# Replacements in a minibinder against Group-specific protein

The target was Group-specific protein.

Target sequence: MDMKVFKMNDIDWVCAETEEQAKEYYKEECGIDDEDLNEYFEGEVSLQETMHINVDDLPYEEQQQCQTMMHRGGELVVLRSFEWAIKQNNITKPCVIASTEY

Starting binder sequence: SPPKYKYLTITVVFKDGSTRVIELPFDENGNLPYATKSADEVGAVRHYARVHKPIILALFGAEEVEEIEYRLVQ

Structure prediction before any mutation:
């Protein structure tokens, strides 16, 4: 079962098996209709694109090996690929994998 | 033994896309200038970033700053 990542808007990315699955999940989660969803929906992104991971959420050994870190918003973060995040968190069901709101 | 890294590069990225770069050398013990001691260079950067964020924002204007990157350089 191959998970993909979809950019729903400027705020949230959803991990799901298909675009339809991502859209249905996000509409239920956010209580929005098709018109609002499709207005901002940007599409599937590469699993090699990166997301911000809080340094404190990395495995302990990785925390000791970070050579690049950044403050973006309130937290000290690093970049990791969506593929890394899917594997690390064992993601097999639809979810918001990344958000600018946290 | 000598430290693994020679410098910490701090890149301040502004909302207009411009950047400012600050380079801080590690001493022979893996310590940054004017910083509290740390066990290693990576730990020193994590501590420095958390302690000095308000100072960096004050220097460059918090509302103008998009990102502050901390990069270890050999």
């Amino acid at each position: 079962m191959d998970m993909k990542v979809f950019k729903m808007n400027d705020i949230d990315w959803v991990c799901a098996e298909t675009e339809e699955q991502a859209k249905e999940y996000y509409k239920e989660e956010c209580g929005i209709d098709d018109e609002d969803l499709n207005e901002y929906f940007e599409g599937e992104v590469s699993l090699q694109e990166t997301m911000h991971i809080n340094v404190d959420d990395l495995p302990y050994e990785e925390q000791q090996q970070c050579q690049t870190m950044m403050h973006r918003g309130g937290e000290l973060v690093v970049l990791r690929s969506f593929e890394w995040a899917i594997k690390q968190n064992n993601i097999t069901k639809p979810c918001v994998i990344a958000s600018t709101e946290y | 033994s000598p430290p693994k890294y020679k410098y910490l590069t701090i890149t301040v990225v502004f909302k207009d896309g411009s950047t400012r770069v600050i380079e801080l050398p590690f001493d022979e013990n893996g310590n940054l200038p004017y910083a509290t001691k740390s066990a290693d260079e990576v730990g020193a950067v994590r501590h420095y970033a958390r302690v000095h964020k308000p100072i960096i924002l004050a220097l460059f204007g918090a509302e103008e700053v998009e990102e502050i990157e901390y990069r270890l350089v050999q």

All structures were computed models, and every effect on binding was predicted from them rather than measured.

## Glu66Tyr and Tyr70Ser

The first mutant combined Glu66Tyr and Tyr70Ser in the binder's third strand, and predicted binding was reduced relative to the starting design, which remained the baseline. Glu66 had formed a salt bridge with target Arg72, while Tyr70 had paired its backbone with target Met69 and rested against Met69, His71 and Leu76. The mutant could not be placed reliably on the target. Losing either the charge or the ring might have been responsible.

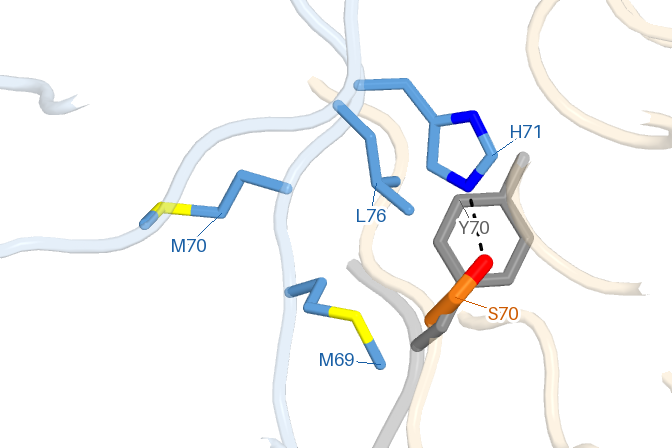
Binder Tyr70Ser, with the old side chain in gray, the new one in orange, and target Met69, Met70, His71 and Leu76 in blue. Here and below, any dashes link polar atoms that lie close in one sampled model; a bond that most other predictions lack is treated as absent in the text.

## Glu67Met

Glu67Met left predicted binding essentially unchanged and was not kept. The glutamate, also in the third strand, had touched target Met70 and formed a salt bridge with target Arg72. Methionine lay against both, so nonpolar contact may have made up for the lost charge pair.

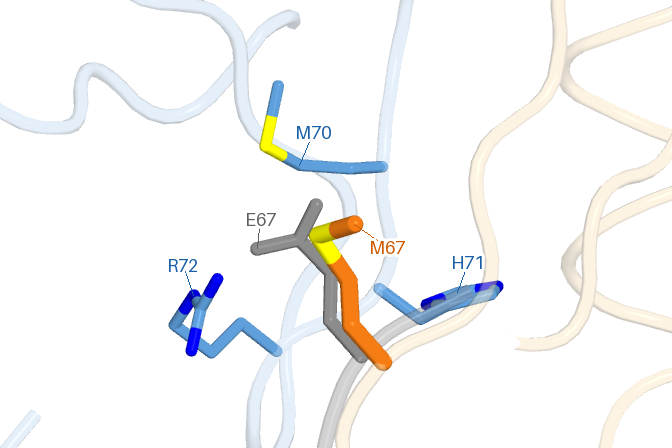
Binder Glu67Met beside target Met70, His71 and Arg72.

## Arg50Glu

With Arg50Glu, in the binder's first helix, predicted binding improved, and this mutant became the baseline. Arginine had made a salt bridge with target Asp56 and leaned on target Leu76, whereas glutamate only grazed target His71. Binder Ala49 also lost its backbone hydrogen bond to His71 and its contact with Leu76. These losses did not explain the gain.

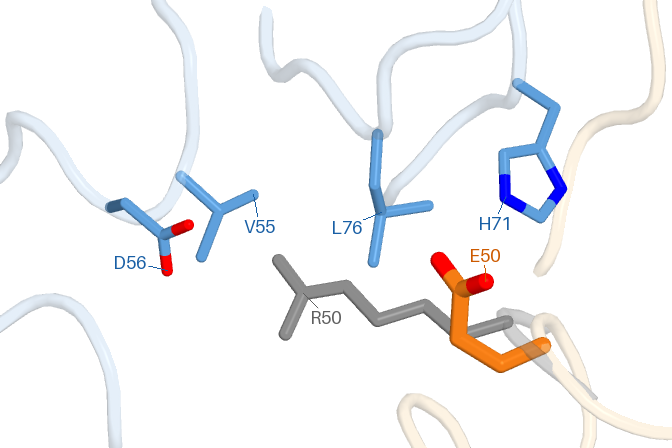
Binder Arg50Glu with target Val55, Asp56, His71 and Leu76.

## Ala49Asn

Ala49Asn greatly reduced predicted binding. The alanine, on the same helix, had made only glancing contact with target His71, and the mutant had no dependable bound arrangement. A larger, polar side chain may not have fitted there, and asparagine also favors a helix less than alanine does.

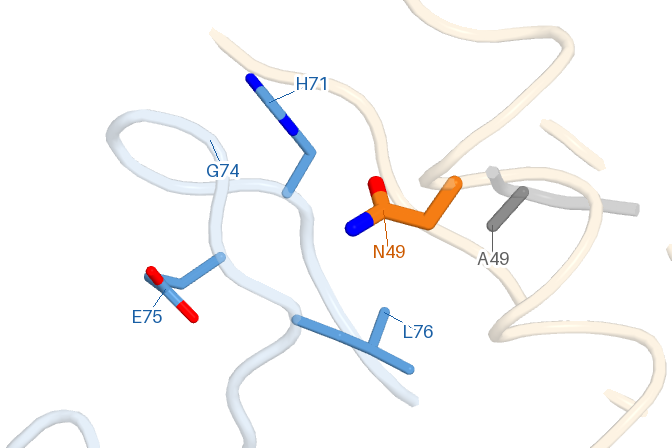
Binder Ala49Asn near target His71, Gly74, Glu75 and Leu76.

## Tyr5Met and Leu24Ile

Together, Tyr5Met and Leu24Ile improved predicted binding, and both joined Glu50 in the baseline. Tyr5, in a binder loop, had lain against target Gln67 and hydrogen-bonded to it, but methionine made no lasting contact. Position 24, in the second strand, had no consistent target partner before or after. The contacts offered no explanation, and neither replacement could be credited alone.

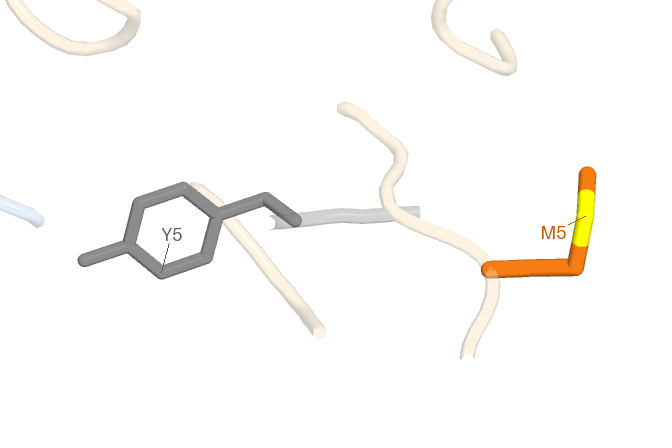
Binder Tyr5Met, with the old binder superimposed on the new pose and no target residue near enough to draw.

## Glu69Asp

Glu69Asp reduced predicted binding. The glutamate had reached from the third strand to target Thr68, while the shorter aspartate merely brushed target Met69 and Met70. Binder Tyr70 gained contact with both methionines, to no net benefit. Since the charge was conserved, lost reach or aspartate's poorer fit to a strand was the likelier cause.

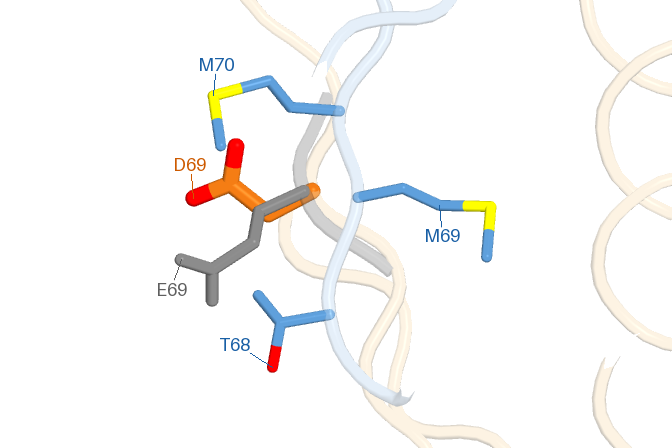
Binder Glu69Asp opposite target Thr68, Met69 and Met70.

## Glu67Asp and Ile68Val

The mutant carrying Glu67Asp and Ile68Val showed sharply reduced predicted binding. In the baseline, Glu67 had contacted target Met70 and paired with the charge of target Arg72, and Ile68 had shared a backbone hydrogen bond with target His71. With both side chains one carbon smaller, no reliable complex emerged. Glu67Met had given up the salt bridge harmlessly, so its loss alone seemed an unlikely cause. Aspartate may have disturbed the strand, or valine its packing within the binder.

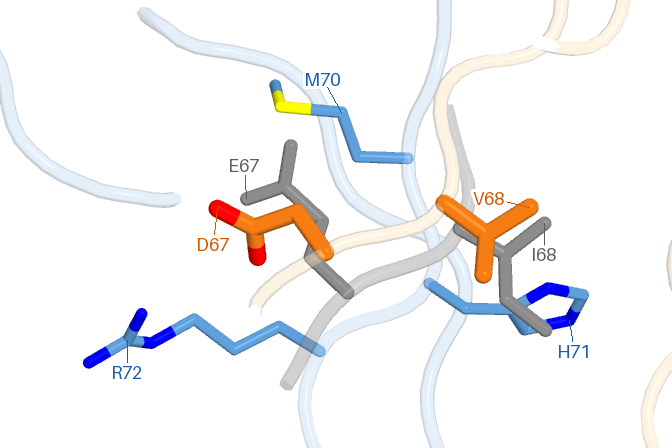
Binder Glu67Asp and Ile68Val with target Met70, His71 and Arg72.

## Tyr70Ile

In the Tyr70Ile mutant, predicted binding was reduced. Isoleucine preserved the backbone hydrogen bond with target Met69 but lost the tyrosine's hydrogen bond to target His71 and its packing against His71 and Leu76. Binder Arg46 also came away from target Val55 and Leu76. New contacts from binder Val45, Ala49 and Glu69 apparently did not make up for the ring and its hydroxyl.

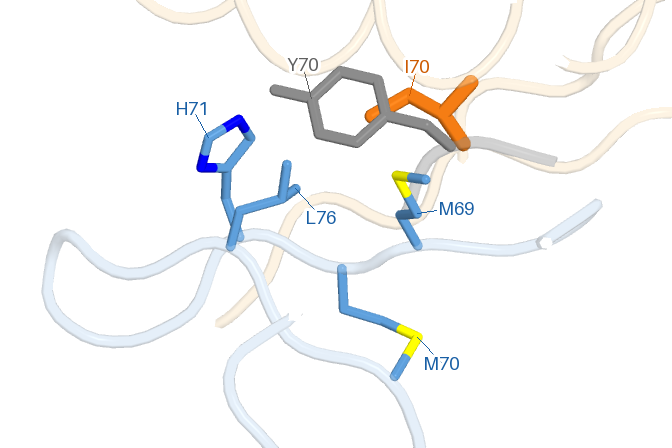
Binder Tyr70Ile facing target Met69, Met70, His71 and Leu76.

## Arg71Ala

Trimming the next strand residue, Arg71Ala, reduced predicted binding. Arginine and alanine both only skimmed target Gln67 and Thr68, and binder Tyr70 gained a contact with target Met69, so the contacts left the result unexplained. Alanine's weak preference for strands was one possible reason.

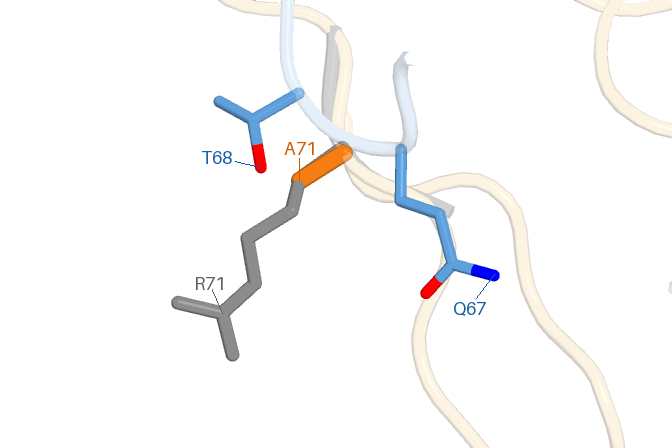
Binder Arg71Ala next to target Gln67 and Thr68.

## Glu50Tyr

Back on the helix, Glu50Tyr reduced predicted binding by a wide margin. Glutamate had hardly reached target His71, whereas tyrosine settled against His71 and Leu76. Binder Ala49 gained contact with target Leu76, and binder Tyr70 with target Met69. The added packing did not account for the drop. Since arginine and tyrosine both reached Leu76 and both fared worse than glutamate, this position may have preferred less bulk or a negative charge.

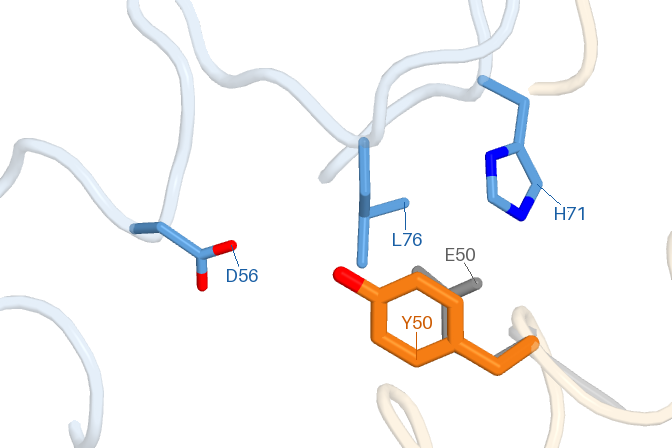
Binder Glu50Tyr with target Asp56, His71 and Leu76.

## Tyr70Val

With Tyr70Val, predicted binding was reduced. Valine kept the strand's backbone bond to target Met69 but, like isoleucine, lost the side-chain contacts with target His71 and Leu76. Binder Arg46 lost its contact with target Val55 and its hydrogen bond to target Gln63. Binder Val45 now reached target Gln67 and Thr68, and the backbone of binder Ala49 bonded to His71, but these gains seemed too little to replace the ring in this baseline.

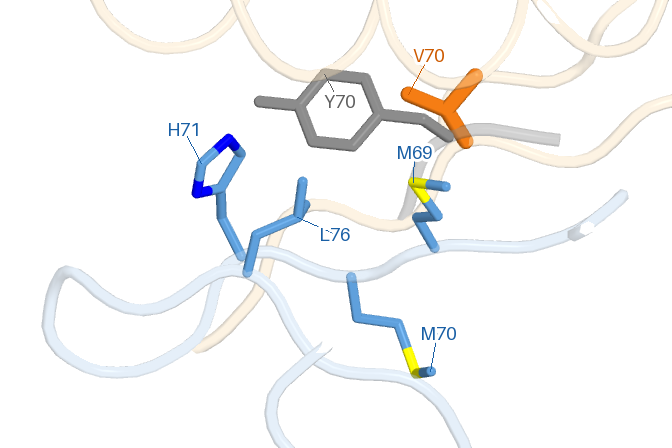
Binder Tyr70Val facing target Met69, Met70, His71 and Leu76.

## Arg71Thr

Arg71Thr left predicted binding about the same, and the baseline kept arginine. Threonine turned a marginal contact into a hydrogen bond with target Thr68. Set beside the alanine mutant, this suggested that the positive charge was dispensable when the replacement was polar and well suited to a strand.

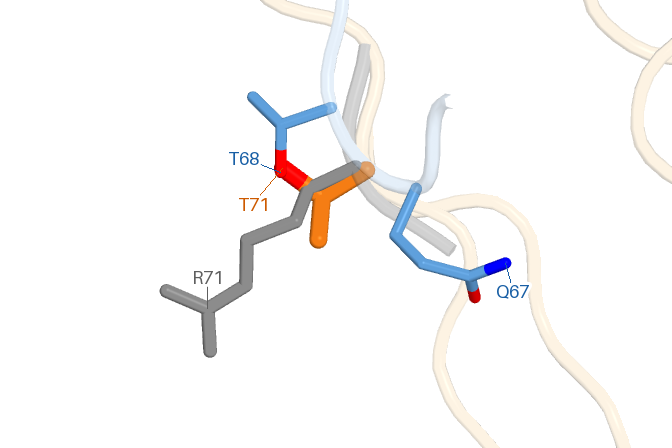
Binder Arg71Thr next to target Gln67 and Thr68.

## Val42Pro

Val42Pro, in the loop leading into the first helix, greatly improved predicted binding and was carried into the baseline. Valine had touched target Gln64, Gln65 and Cys66, and proline touched only Gln64. Its neighbor, binder Gly43, however, gained backbone hydrogen bonds to both the backbone and the side chain of Gln64, and binder Val45 gained contact with target Gln67. Binder Arg46 came away from target Val55, and binder Tyr70 from target Leu76. Proline restricts the backbone, and it may have settled the loop in a shape that presented Gly43 to the target.

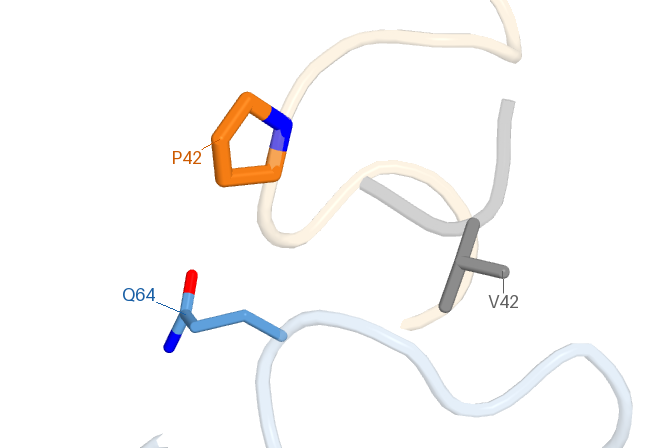
Binder Val42Pro beside target Gln64, with the old binder superimposed on the new pose.

## Val45Phe

The Val45Phe mutant showed no real change in predicted binding and was not kept. From the first helix, valine and phenylalanine covered the same stretch of target: Cys66, Gln67, Thr68 and Met69. With the ring present, binder Pro42 lost contact with target Gln64, binder Gly43 lost its bond to the Gln64 backbone, and binder Arg46 left target Met69. The site accepted a larger nonpolar group, but any benefit may have been offset by these nearby losses.

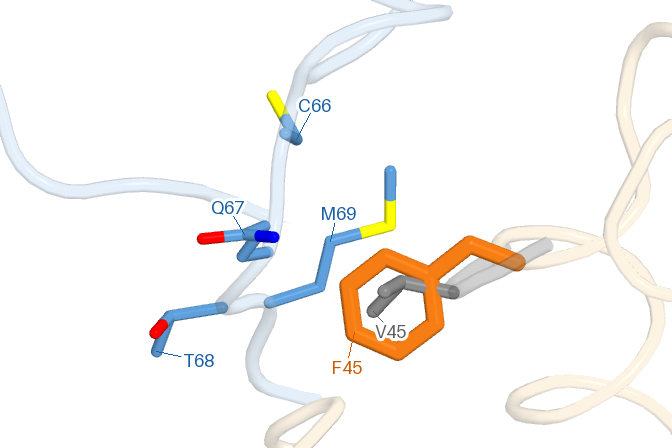
Binder Val45Phe against target Cys66, Gln67, Thr68 and Met69.

## Glu50Pro and Arg71Tyr

Combining Glu50Pro with Arg71Tyr reduced predicted binding severely. Proline, like glutamate, only grazed target His71, while tyrosine kept the arginine's contact with target Thr68 and added Gln67. Binder Glu69 and Tyr70 gained hydrogen bonds to Thr68, but binder Pro42, Arg46 and Glu67 lost their packing against target Gln64, Leu76 and Arg72, respectively. Proline within a helix lacks the amide hydrogen that helical bonding needs, which made it the likelier culprit, although neither replacement was tried alone.

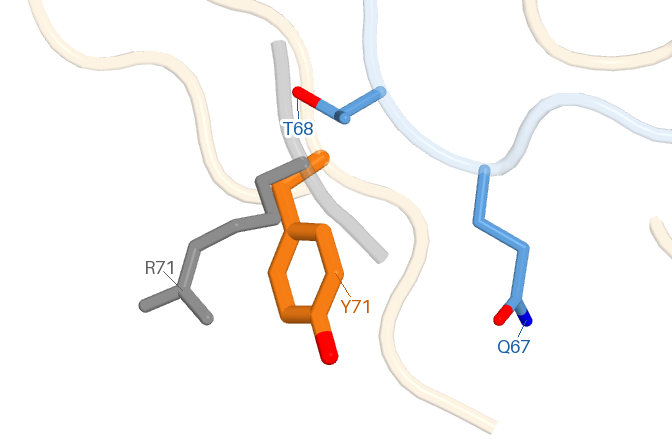
Binder Arg71Tyr next to target Gln67 and Thr68.

## Val45Leu and Tyr70Val

With Val45Leu and Tyr70Val together, predicted binding was roughly unchanged, and the baseline stood. Leucine kept the contacts with target Cys66 through Met69. Valine at position 70 retained the backbone bond to target Met69 and rested against that residue, but gave up the tyrosine's hold on target His71, which binder Ala49 and Ile68 now pressed against. Pro42 and Gly43 in the binder loop lost some of their contact with target Gln64.

Tyr70Val alone had been unfavorable, so the larger leucine may have compensated. The baseline had also acquired Pro42 in the meantime, however, and the two influences could not be separated.

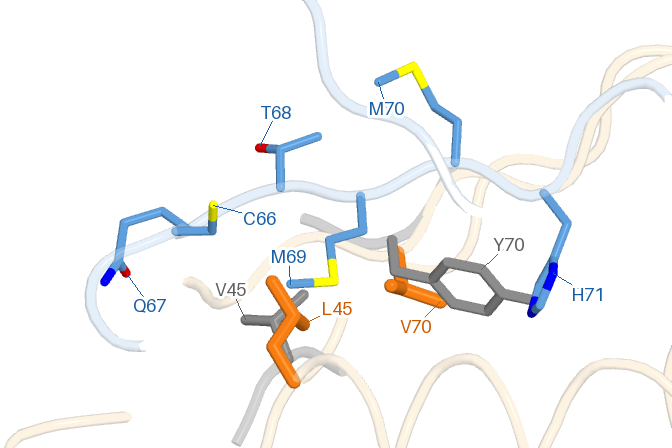
Binder Val45Leu and Tyr70Val along target Cys66, Gln67, Thr68, Met69, Met70 and His71.

## Asp40Lys

Asp40Lys made no appreciable difference to predicted binding and was not retained. Neither side chain at this binder loop position had a persistent target partner, which probably explained why reversing the charge mattered so little.

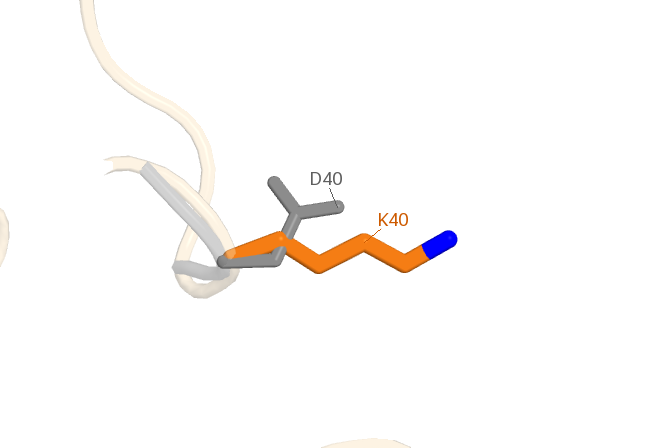
Binder Asp40Lys, with no target residue near enough to draw.

## Pro42Gln

After Pro42Gln, predicted binding was essentially unchanged, and proline stayed in the baseline. Glutamine lay against target Gln64 as proline had, and the only loss was the packing of binder Leu72 against target Gln67. The Gly43 hydrogen bonds survived, so the loop apparently did not need proline's rigidity to make them.

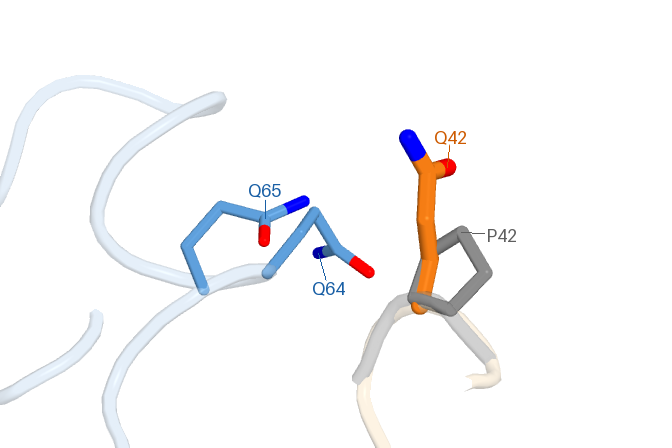
Binder Pro42Gln beside target Gln64 and Gln65.

## Pro42Leu

Pro42Leu left predicted binding about level with the baseline and was not kept. Leucine maintained the contact with target Gln64, and binder Leu72 again lost its packing against target Gln67. With proline, glutamine and leucine performing alike, the earlier gain may have come mostly from removing valine, whose branch close to the backbone could have hindered the loop's approach to Gln64.

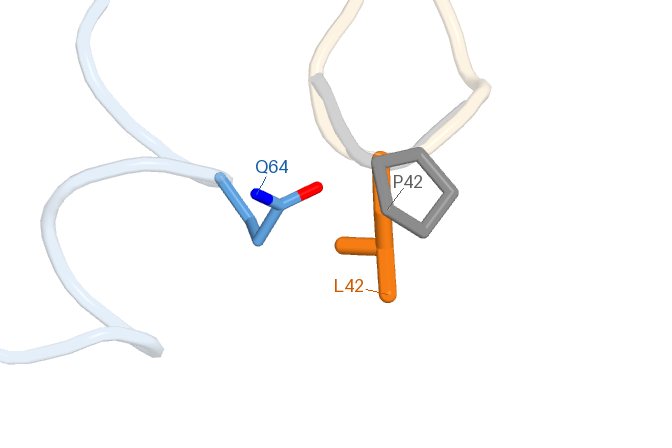
Binder Pro42Leu beside target Gln64.

## The design with Tyr5Met, Leu24Ile, Val42Pro and Arg50Glu

The best design overall carried Tyr5Met, Leu24Ile, Val42Pro and Arg50Glu. Its predicted binding was greatly improved over the start, and its interface was modelled with confidence.

Final binder sequence: SPPKMKYLTITVVFKDGSTRVIEIPFDENGNLPYATKSADEPGAVRHYAEVHKPIILALFGAEEVEEIEYRLVQ

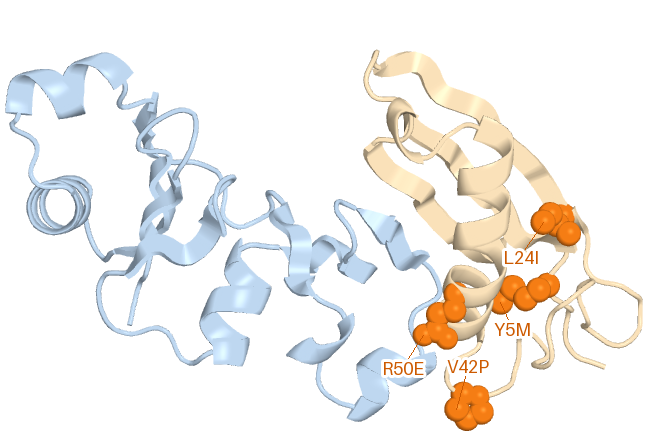
The whole final complex, with the target in pale blue, the binder in pale orange, and the side chains that differ from the start as orange spheres.

## What the predictions favored

The predictions favored a binder strand paired along the target's backbone, with binder Ile68, Tyr70 and Leu72 hydrogen-bonded to target His71, Met69 and Gln67, respectively. Binder Glu66 and Glu67 met the charge of target Arg72, although a long nonpolar side chain served equally at 67. Position 69 did better with glutamate than aspartate, and position 71 with arginine or threonine than alanine. Tyrosine was the safest choice at 70, where it engaged target His71; valine matched it only alongside Leu45 and Pro42.

The binder's first helix and the loop before it supplied the rest. Nonpolar side chains at 45 covered target Cys66 through Met69, and Arg46, which was never replaced, bonded to target Asp56 and Gln63. The models preferred a small alanine at 49 and glutamate at 50. At 42, proline, glutamine and leucine all allowed binder Gly43 to bond to target Gln64.

The predictions argued against valine at 42, asparagine at 49, and tyrosine or arginine at 50. They also disfavored three pairs: Glu66Tyr with Tyr70Ser, Glu67Asp with Ile68Val, and Glu50Pro with Arg71Tyr. Extra side-chain contact was a poor guide to predicted binding, which seemed to depend more on residues that suited the binder's local structure and let its backbone meet the target's.